# Refining a nanobody against an archaeal peptidase A2 domain

One arginine on a target strand meets the starting nanobody in several ways: it pairs with an aspartate, lies against a tryptophan and takes part in a backbone hydrogen bond. It belongs to a peptidase A2 domain-containing protein from Archaea. All structures and effects on binding described here are computed, not measured.

Target sequence: MARIRLYNPCDHSKLLDMELLVDTGSTYTWVRREKLEMLGIKPVDRRRFRTIEGEVIEREIGEAIVEYLGKRAITIVVFAEKKDHEVLGLHALVDLGLEVDPVTKLLREAEAIPAL

Starting nanobody: EVQLVESGGGVVQPGGSLRLSCAASGFTFRVWDMSWVRQAPGKGPEWVSSIAPFGGYTLYADSVKGRFTISRDNSKNTLYLQMNSLRPEDTALYYCARDDVHDIHRFGGGVYDHSSQGTLVTVSS

Predicted complex (target, then binder):
Amino acid sequence: MARIRLYNPCDHSKLLDMELLVDTGSTYTWVRREKLEMLGIKPVDRRRFRTIEGEVIEREIGEAIVEYLGKRAITIVVFAEKKDHEVLGLHALVDLGLEVDPVTKLLREAEAIPAL
Amino acid sequence: EVQLVESGGGVVQPGGSLRLSCAASGFTFRVWDMSWVRQAPGKGPEWVSSIAPFGGYTLYADSVKGRFTISRDNSKNTLYLQMNSLRPEDTALYYCARDDVHDIHRFGGGVYDHSSQGTLVTVSS
């Protein structure tokens, strides 16, 4: 779990502190629709996703600024429905310059751009 | 409605460089993962590189690491591939692709729902 701050990229006074499960197996960050709507974040597209079970689902996506430990990055957020899990995804971690320590399971600063 | 149009292919000597471009329209380019794929004569498609929507995360096939650089300009809806130190085995039809049904567990190994026609890159003496 990581404690993050999420911002509306068009109005940084609109923010929300939250905890998200860190999941490097998820490409994008998933946040409940109600939270994104409270922040005033608007969907900009719809995308299809394939779940682990093989089901194809369609969700709206938008843009948010994520902040952790003073680092900020713009990232894709998926408008999660009630049955979806909320997660902090791989693109957000990389955009923040972070990785998961395999021993502690805590976030840490990543070394320089991965070559391999 | 979704369109991807590539350019920049040609004939170049070994050790040379080329820059490929892929112009996108008909979708919100800046929020989609994009990939370059190549297909050498007589072979199946080979993934080359992928780039995240905001450009902060890139992946490369081992065969091109250190020589190729993927980039994007979201203000111009354009994807790029800078190819340096070209080798004869890089000869292929190169095309750009938009990732389809996103596999929640994988980036860069995807199924593509739209791709360009391809531009031929020939590396020969």
């Amino acid at each position: 779990m990581a404690r993050i701050r999420l911002y509306n990229p068009c109005d940084h006074s609109k923010l929300l502190d939250m905890e998200l499960l860190v999941d490097t197996g998820s490409t994008y960050t998933w946040v409940r629709r109600e939270k994104l709507e409270m922040l005033g974040i608007k969907p900009v597209d719809r995308r299809r996703f394939r779940t682990i079970e093989g089901e194809v689902i369609e969700r709206e996506i938008g843009e948010a600024i994520v902040e952790y430990l003073g680092k900020r990055a713009i990232t894709i957020v998926v408008f999660a429905e009630k049955k979806d899990h909320e997660v902090l995804g791989l693109h957000a971690l990389v955009d923040l310059g972070l990785e998961v320590d395999p021993v502690t399971k805590l976030l840490r600063e990543a070394e320089a751009i991965p070559a391999l | 409605e979704v369109q991807l149009v590539e350019s920049g292919g040609g004939v170049v000597q070994p050790g040379g460089s080329l820059r490929l471009s892929c112009a996108a329209s008909g979708f919100t380019f800046r929020v989609w993962d994009m990939s370059w794929v190549r297909q050498a004569p007589g072979k199946g498609p080979e993934w080359v590189s992928s780039i995240a929507p905001f450009g902060g995360y890139t992946l490369y096939a081992d065969s091109v690491k250190g020589r190729f650089t993927i980039s994007r300009d979201n203000s111009k809806n354009t994807l790029y591939l800078q190819m340096n130190s070209l080798r004869p085995e890089d000869t292929a039809l190169y095309y750009c692709a938009r990732d389809d049904v996103h596999d929640i567990h994988r980036f860069g190994g995807g199924v593509y729902d739209h791709s360009s026609q391809g531009t031929l890159v020939t590396v020969s003496s």

Numbering runs sequentially along each chain, not by an antibody scheme, and that arginine is target R47. Every substitution is in the binder, and each design is compared with the incumbent, the best design so far.

## R30M+Y57T

Binder R30 forms a salt bridge with target E63, while Y57 rests on the target's helical L90, H91 and V94. This design comes out behind in the prediction. M30 scarcely reaches E63, and T57 hydrogen-bonds to H91 but leaves L90 and V94. Either loss could be responsible.

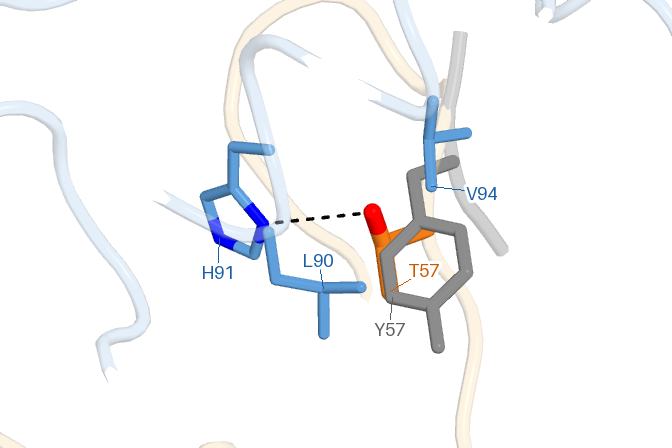
Y57T beside target L90, H91 and V94, with the old side chain gray, the new one orange and target residues blue. The close-ups each come from a single predicted structure, whose polar contacts are dashed; only those that persist from model to model count as bonds in the text.

## Y57I+H102I

Binder Y57 covers the helical patch. H102 touches target Y28 and F49 and pairs its backbone with R48 and R50. The modelled interaction gets stronger, making this the incumbent. I57 keeps the patch, I102 adds target T27 and R47, and binder D113 replaces D100 as the partner of target R48. Better nonpolar packing may help, though neither substitution is isolated.

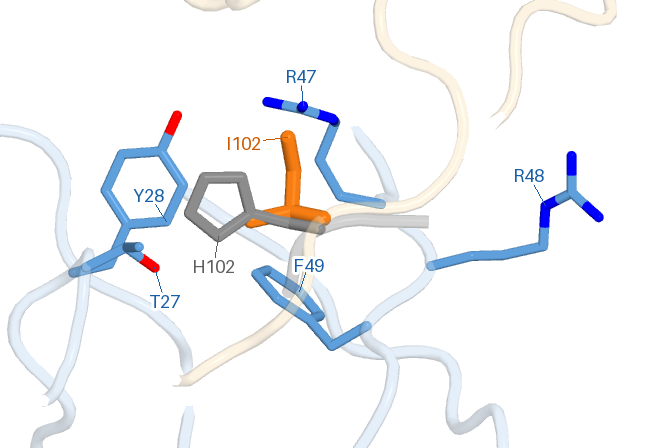
H102I among target T27, Y28, R47, R48 and F49.

## D33N+I57N

Binder D33 bridges to target R47 and hydrogen-bonds to Y28, while I57 sits on the helical patch. The prediction puts this pair behind. N33 keeps the hydrogen bond without the salt bridge, and N57 bonds to target H91 but loses L90. Neutral amides probably replace neither charge nor hydrophobic surface well.

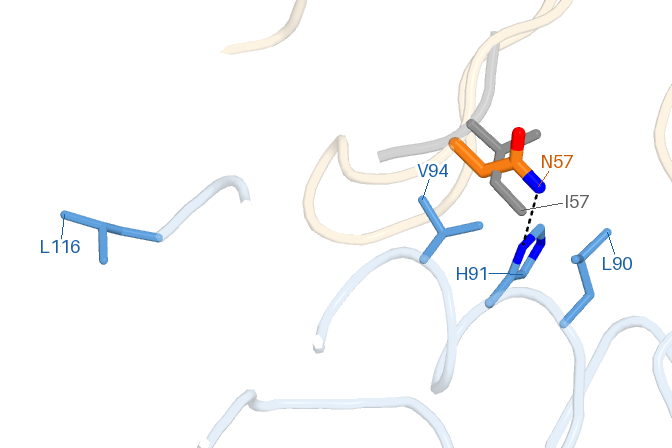
I57N with target L90, H91, V94 and L116.

## V31W+G56E

Binder V31 nestles among target V44, I61, E63 and I76, and G56 grazes V94 and D95. The modelled interaction becomes far weaker. No reliable pose emerges, so contacts cannot explain why, although tryptophan may be too large for the valine's niche.

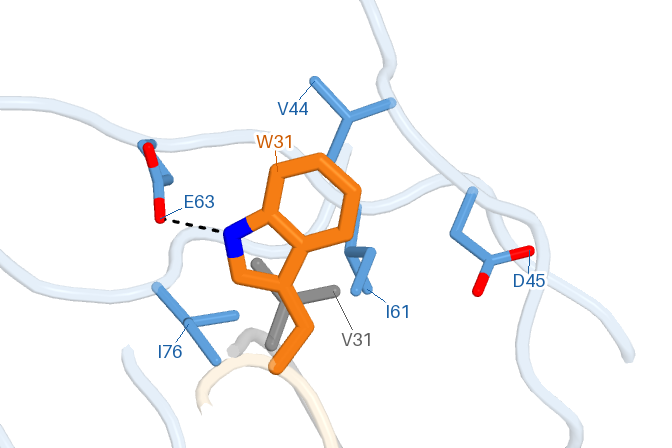
V31W with target V44, D45, I61, E63 and I76.

## G56V+D100E

Binder G56 only brushes target V94 and D95, as D100 does target R48. The design falls behind in the prediction. V56 gains no real contact, while E100 takes the R48 salt bridge from binder D113, and I57 slips off target L90. The new bridge appears to be merely an exchange.

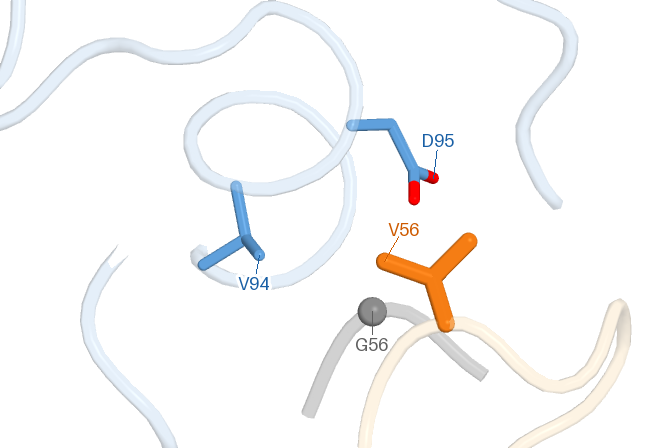
G56V near target V94 and D95.

## R30L+I104L

Binder R30 pairs with target E63. I104 lies against target W30, F49, R50 and T51, with backbone bonds to T27 and R50. Here the modelled interaction weakens sharply. L30 cannot form the salt bridge, and L104 retains its packing but bonds to target S26 in place of T27. Lost charge pairing and altered loop geometry may both contribute.

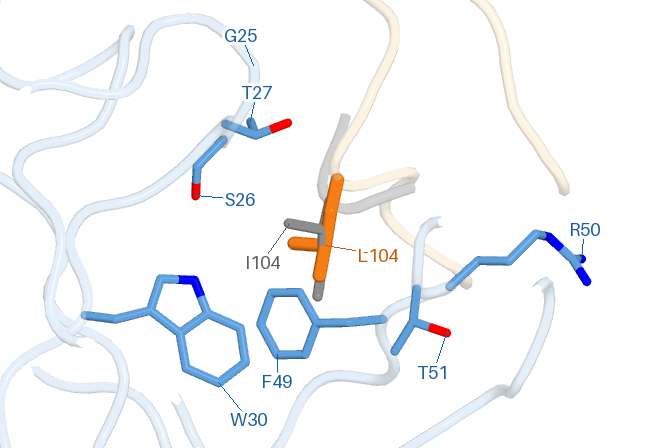
I104L amid target G25, S26, T27, W30, F49, R50 and T51.

## R30Q+L59D

Binder R30 supplies the bridge to target E63, whereas L59 has no stable target contact. The incumbent stays ahead in the prediction. Q30 hydrogen-bonds to E63, D59 remains unengaged, and binder F107 loses target H91. A neutral hydrogen bond seems a poor replacement for the charge pair, though D59 could act indirectly.

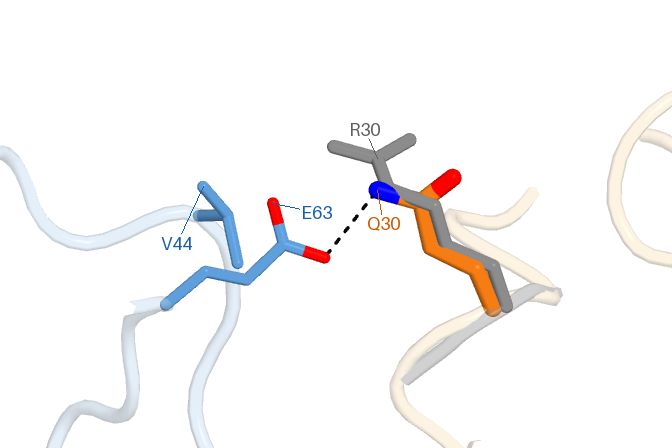
R30Q beside target V44 and E63.

## D33Q+V101Q

Binder D33 engages target Y28 and R47, and V101 lies along target R48, F49 and R50. A weaker modelled interaction results. Q33 holds no lasting contact and Q101 only skims the strand, suggesting that these longer polar side chains fit poorly.

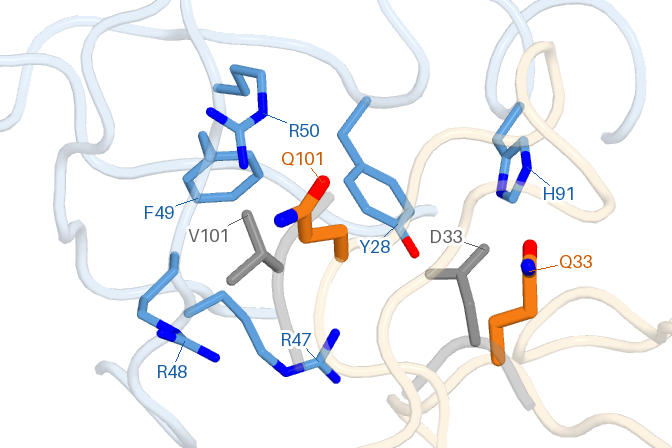
V101Q and D33Q with target Y28, R47, R48, F49, R50 and H91.

## F54Y+I57L

Binder F54 rests on target E63, I74, T75 and I76, and I57 on the helical patch. The prediction is essentially level, so the incumbent stays. Y54 hydrogen-bonds to E63 but gives up T75, perhaps an even trade. L57 touches the same residues as isoleucine.

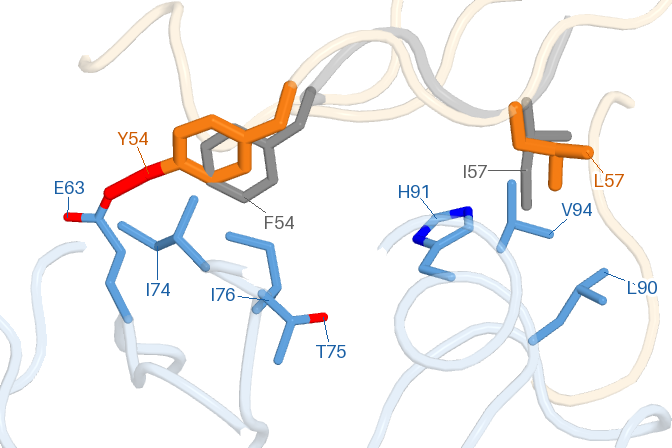
F54Y and I57L with target E63, I74, T75, I76, L90, H91 and V94.

## A52S+D113E

Binder A52 contacts target H91, and D113 bridges to target R48. This design comes out ahead in the prediction and becomes the incumbent. The pose shifts: S52 mostly leaves H91, E113 keeps the bridge, and binder F107 gains target T27 and L90. The benefit may come from this repositioning, which the longer glutamate could accommodate.

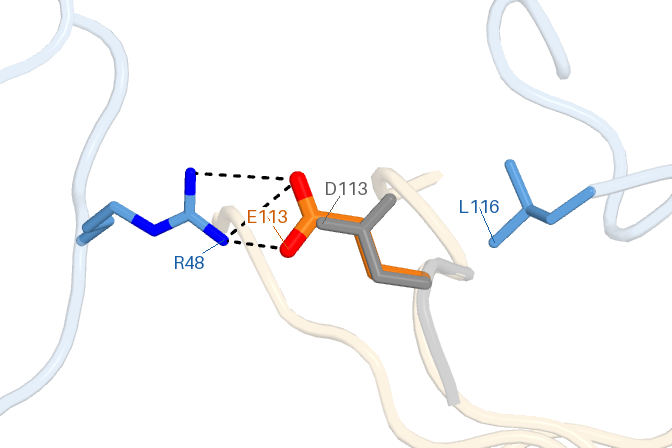
D113E with target R48 and L116, the old binder laid onto the new pose.

## V101Y+F107Y

Binder V101 now touches target R48, R50 and V56, while F107 meets target T27, L90, H91 and L106. The modelled interaction gets weaker. Y101 keeps its neighbours, but Y107 exchanges L90 and L106 for target L107. Binder I104 also loses a hydrogen bond to target T27, so the added bulk may unsettle the loop.

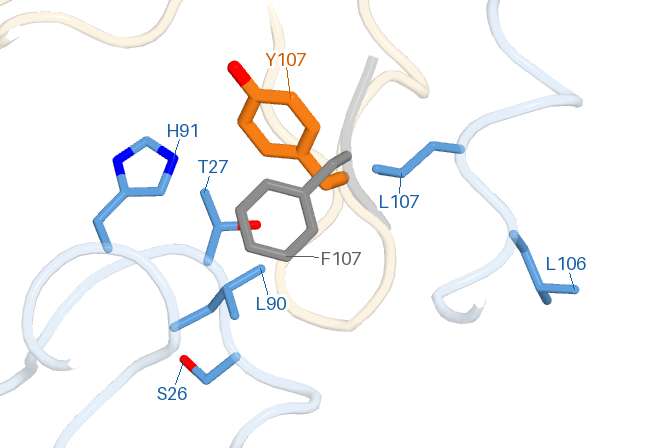
F107Y with target S26, T27, L90, H91, L106 and L107.

## H105Y+F107P

Binder H105 bonds to the backbone of target G25 and touches I52, while F107 reaches target T27, L90, H91 and L106. The design ties in the prediction and is not kept. In a shifted pose, Y105 lies on target G25 and S26, and P107 hardly meets T27. New packing of binder S52 on target H91 and I104 on S26 may compensate.

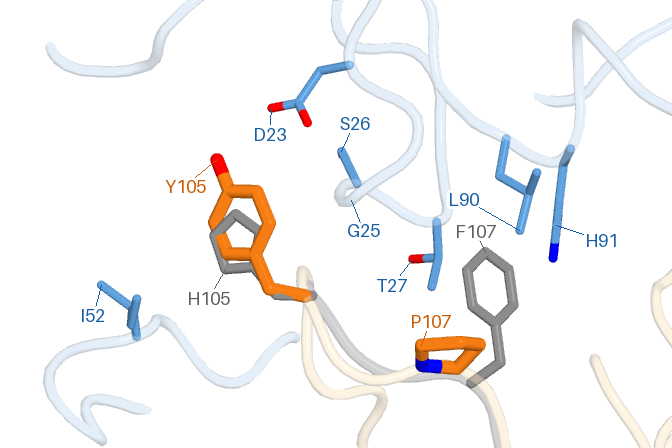
F107P and H105Y with target D23, G25, S26, T27, I52, L90 and H91.

## I57L+H105Y

Binder I57 occupies the helical patch, and H105 contacts target G25 and I52. The modelled interaction hardly changes, leaving the incumbent in place. L57 preserves the patch, while Y105 rests against target G25, S26 and I52, possibly offsetting the lost hydrogen bond.

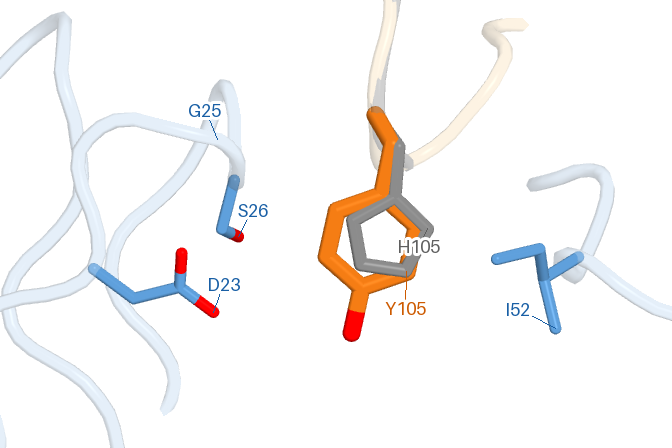
H105Y beside target D23, G25, S26 and I52.

## V31F+Y112L

Binder V31 fills its niche by target I61, and Y112 touches target I113 and P114. The pair comes out behind in the prediction. F31 keeps the same neighbours, but the pose moves, binder D33 loses its bridge to target R47, and L112 disengages. Crowding at position 31 is plausible, as is a cost from removing the tyrosine.

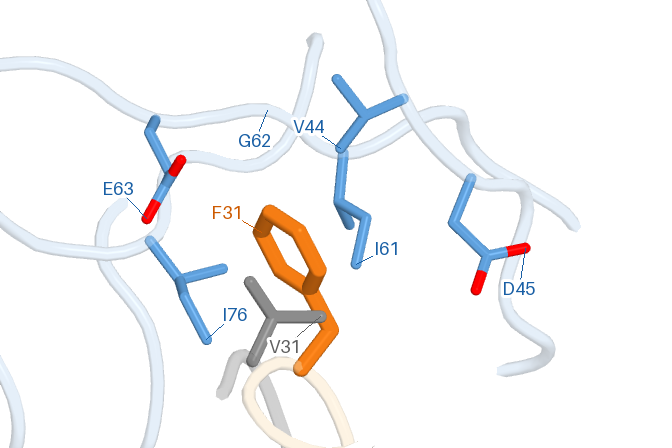
V31F among target V44, D45, I61, G62, E63 and I76.

## H105Y+V111T

Binder H105 meets target G25 and I52, while V111 just reaches target R50. Neither design leads in the prediction, so the incumbent remains. Y105 settles on target G25 and S26, and T111 hydrogen-bonds to R50. Binder K65 also nears the like-charged target K105, so small gains and costs may cancel.

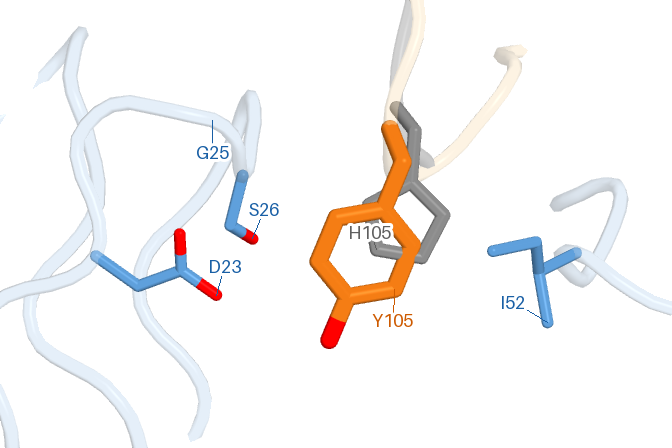
H105Y with target D23, G25, S26 and I52.

## F54Y+I102Q

Binder F54 covers target I74, T75 and I76. I102 touches target Y28 and F49, with backbone bonds to R48 and R50. The modelled interaction gets stronger, and both substitutions are kept. Q102 preserves those contacts, while Y54 adds a hydrogen bond to target E63, this time retaining T75. That may explain the gain, but the earlier tie cautions against crediting F54Y alone.

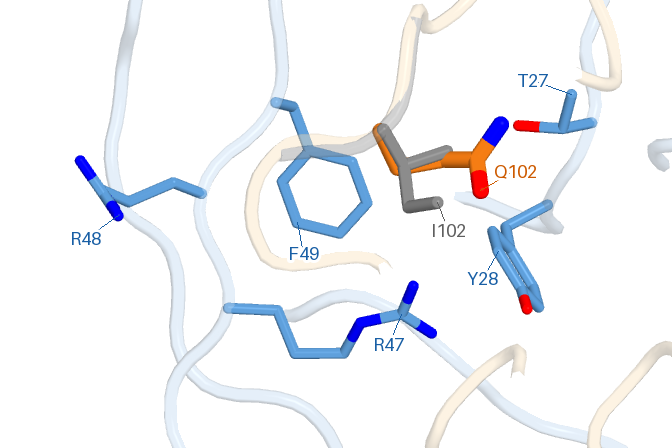
I102Q among target T27, Y28, R47, R48 and F49.

## A52S+F54Y+Y57I+H102Q+D113E

The best design overall carries these substitutions. It comes out far ahead of the start in the prediction, with an interface modelled at moderate confidence.

Final nanobody: EVQLVESGGGVVQPGGSLRLSCAASGFTFRVWDMSWVRQAPGKGPEWVSSISPYGGITLYADSVKGRFTISRDNSKNTLYLQMNSLRPEDTALYYCARDDVQDIHRFGGGVYEHSSQGTLVTVSS

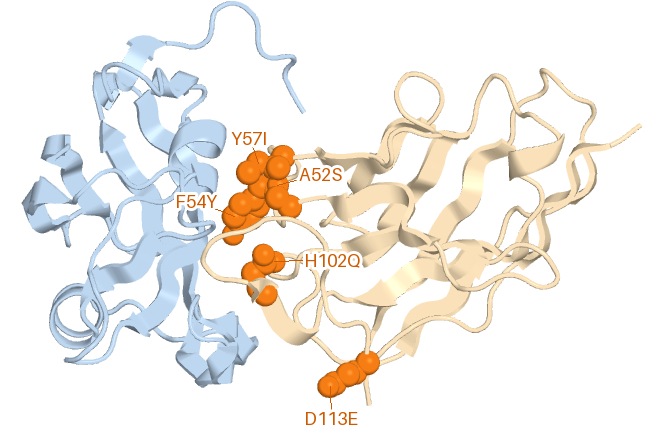
The final complex, with the target pale blue, the binder pale orange and side chains that differ from the start as orange spheres.

## What this target wants from a binder

Because substitutions come in pairs, preferences at single positions are inferences. The predictions favor complementary charges: binder R30 facing target E63, D33 facing target R47, and an acid at 113 facing target R48.

They also favor fitted nonpolar side chains in the binder: valine at 31 and 101, isoleucine or leucine at 57 on the helical patch, and an aromatic ring at 54, where tyrosine can also bond to target E63. Binder positions 102 and 104 hold the target strand through backbone hydrogen bonds. Isoleucine and glutamine both serve at 102, while isoleucine is the safer choice at 104. Position 105 accepts histidine or tyrosine.

The predictions argue against neutralizing binder 30 or 33, putting an aromatic residue at 31, enlarging 101, or placing a small polar side chain at 57, even when it gains a hydrogen bond.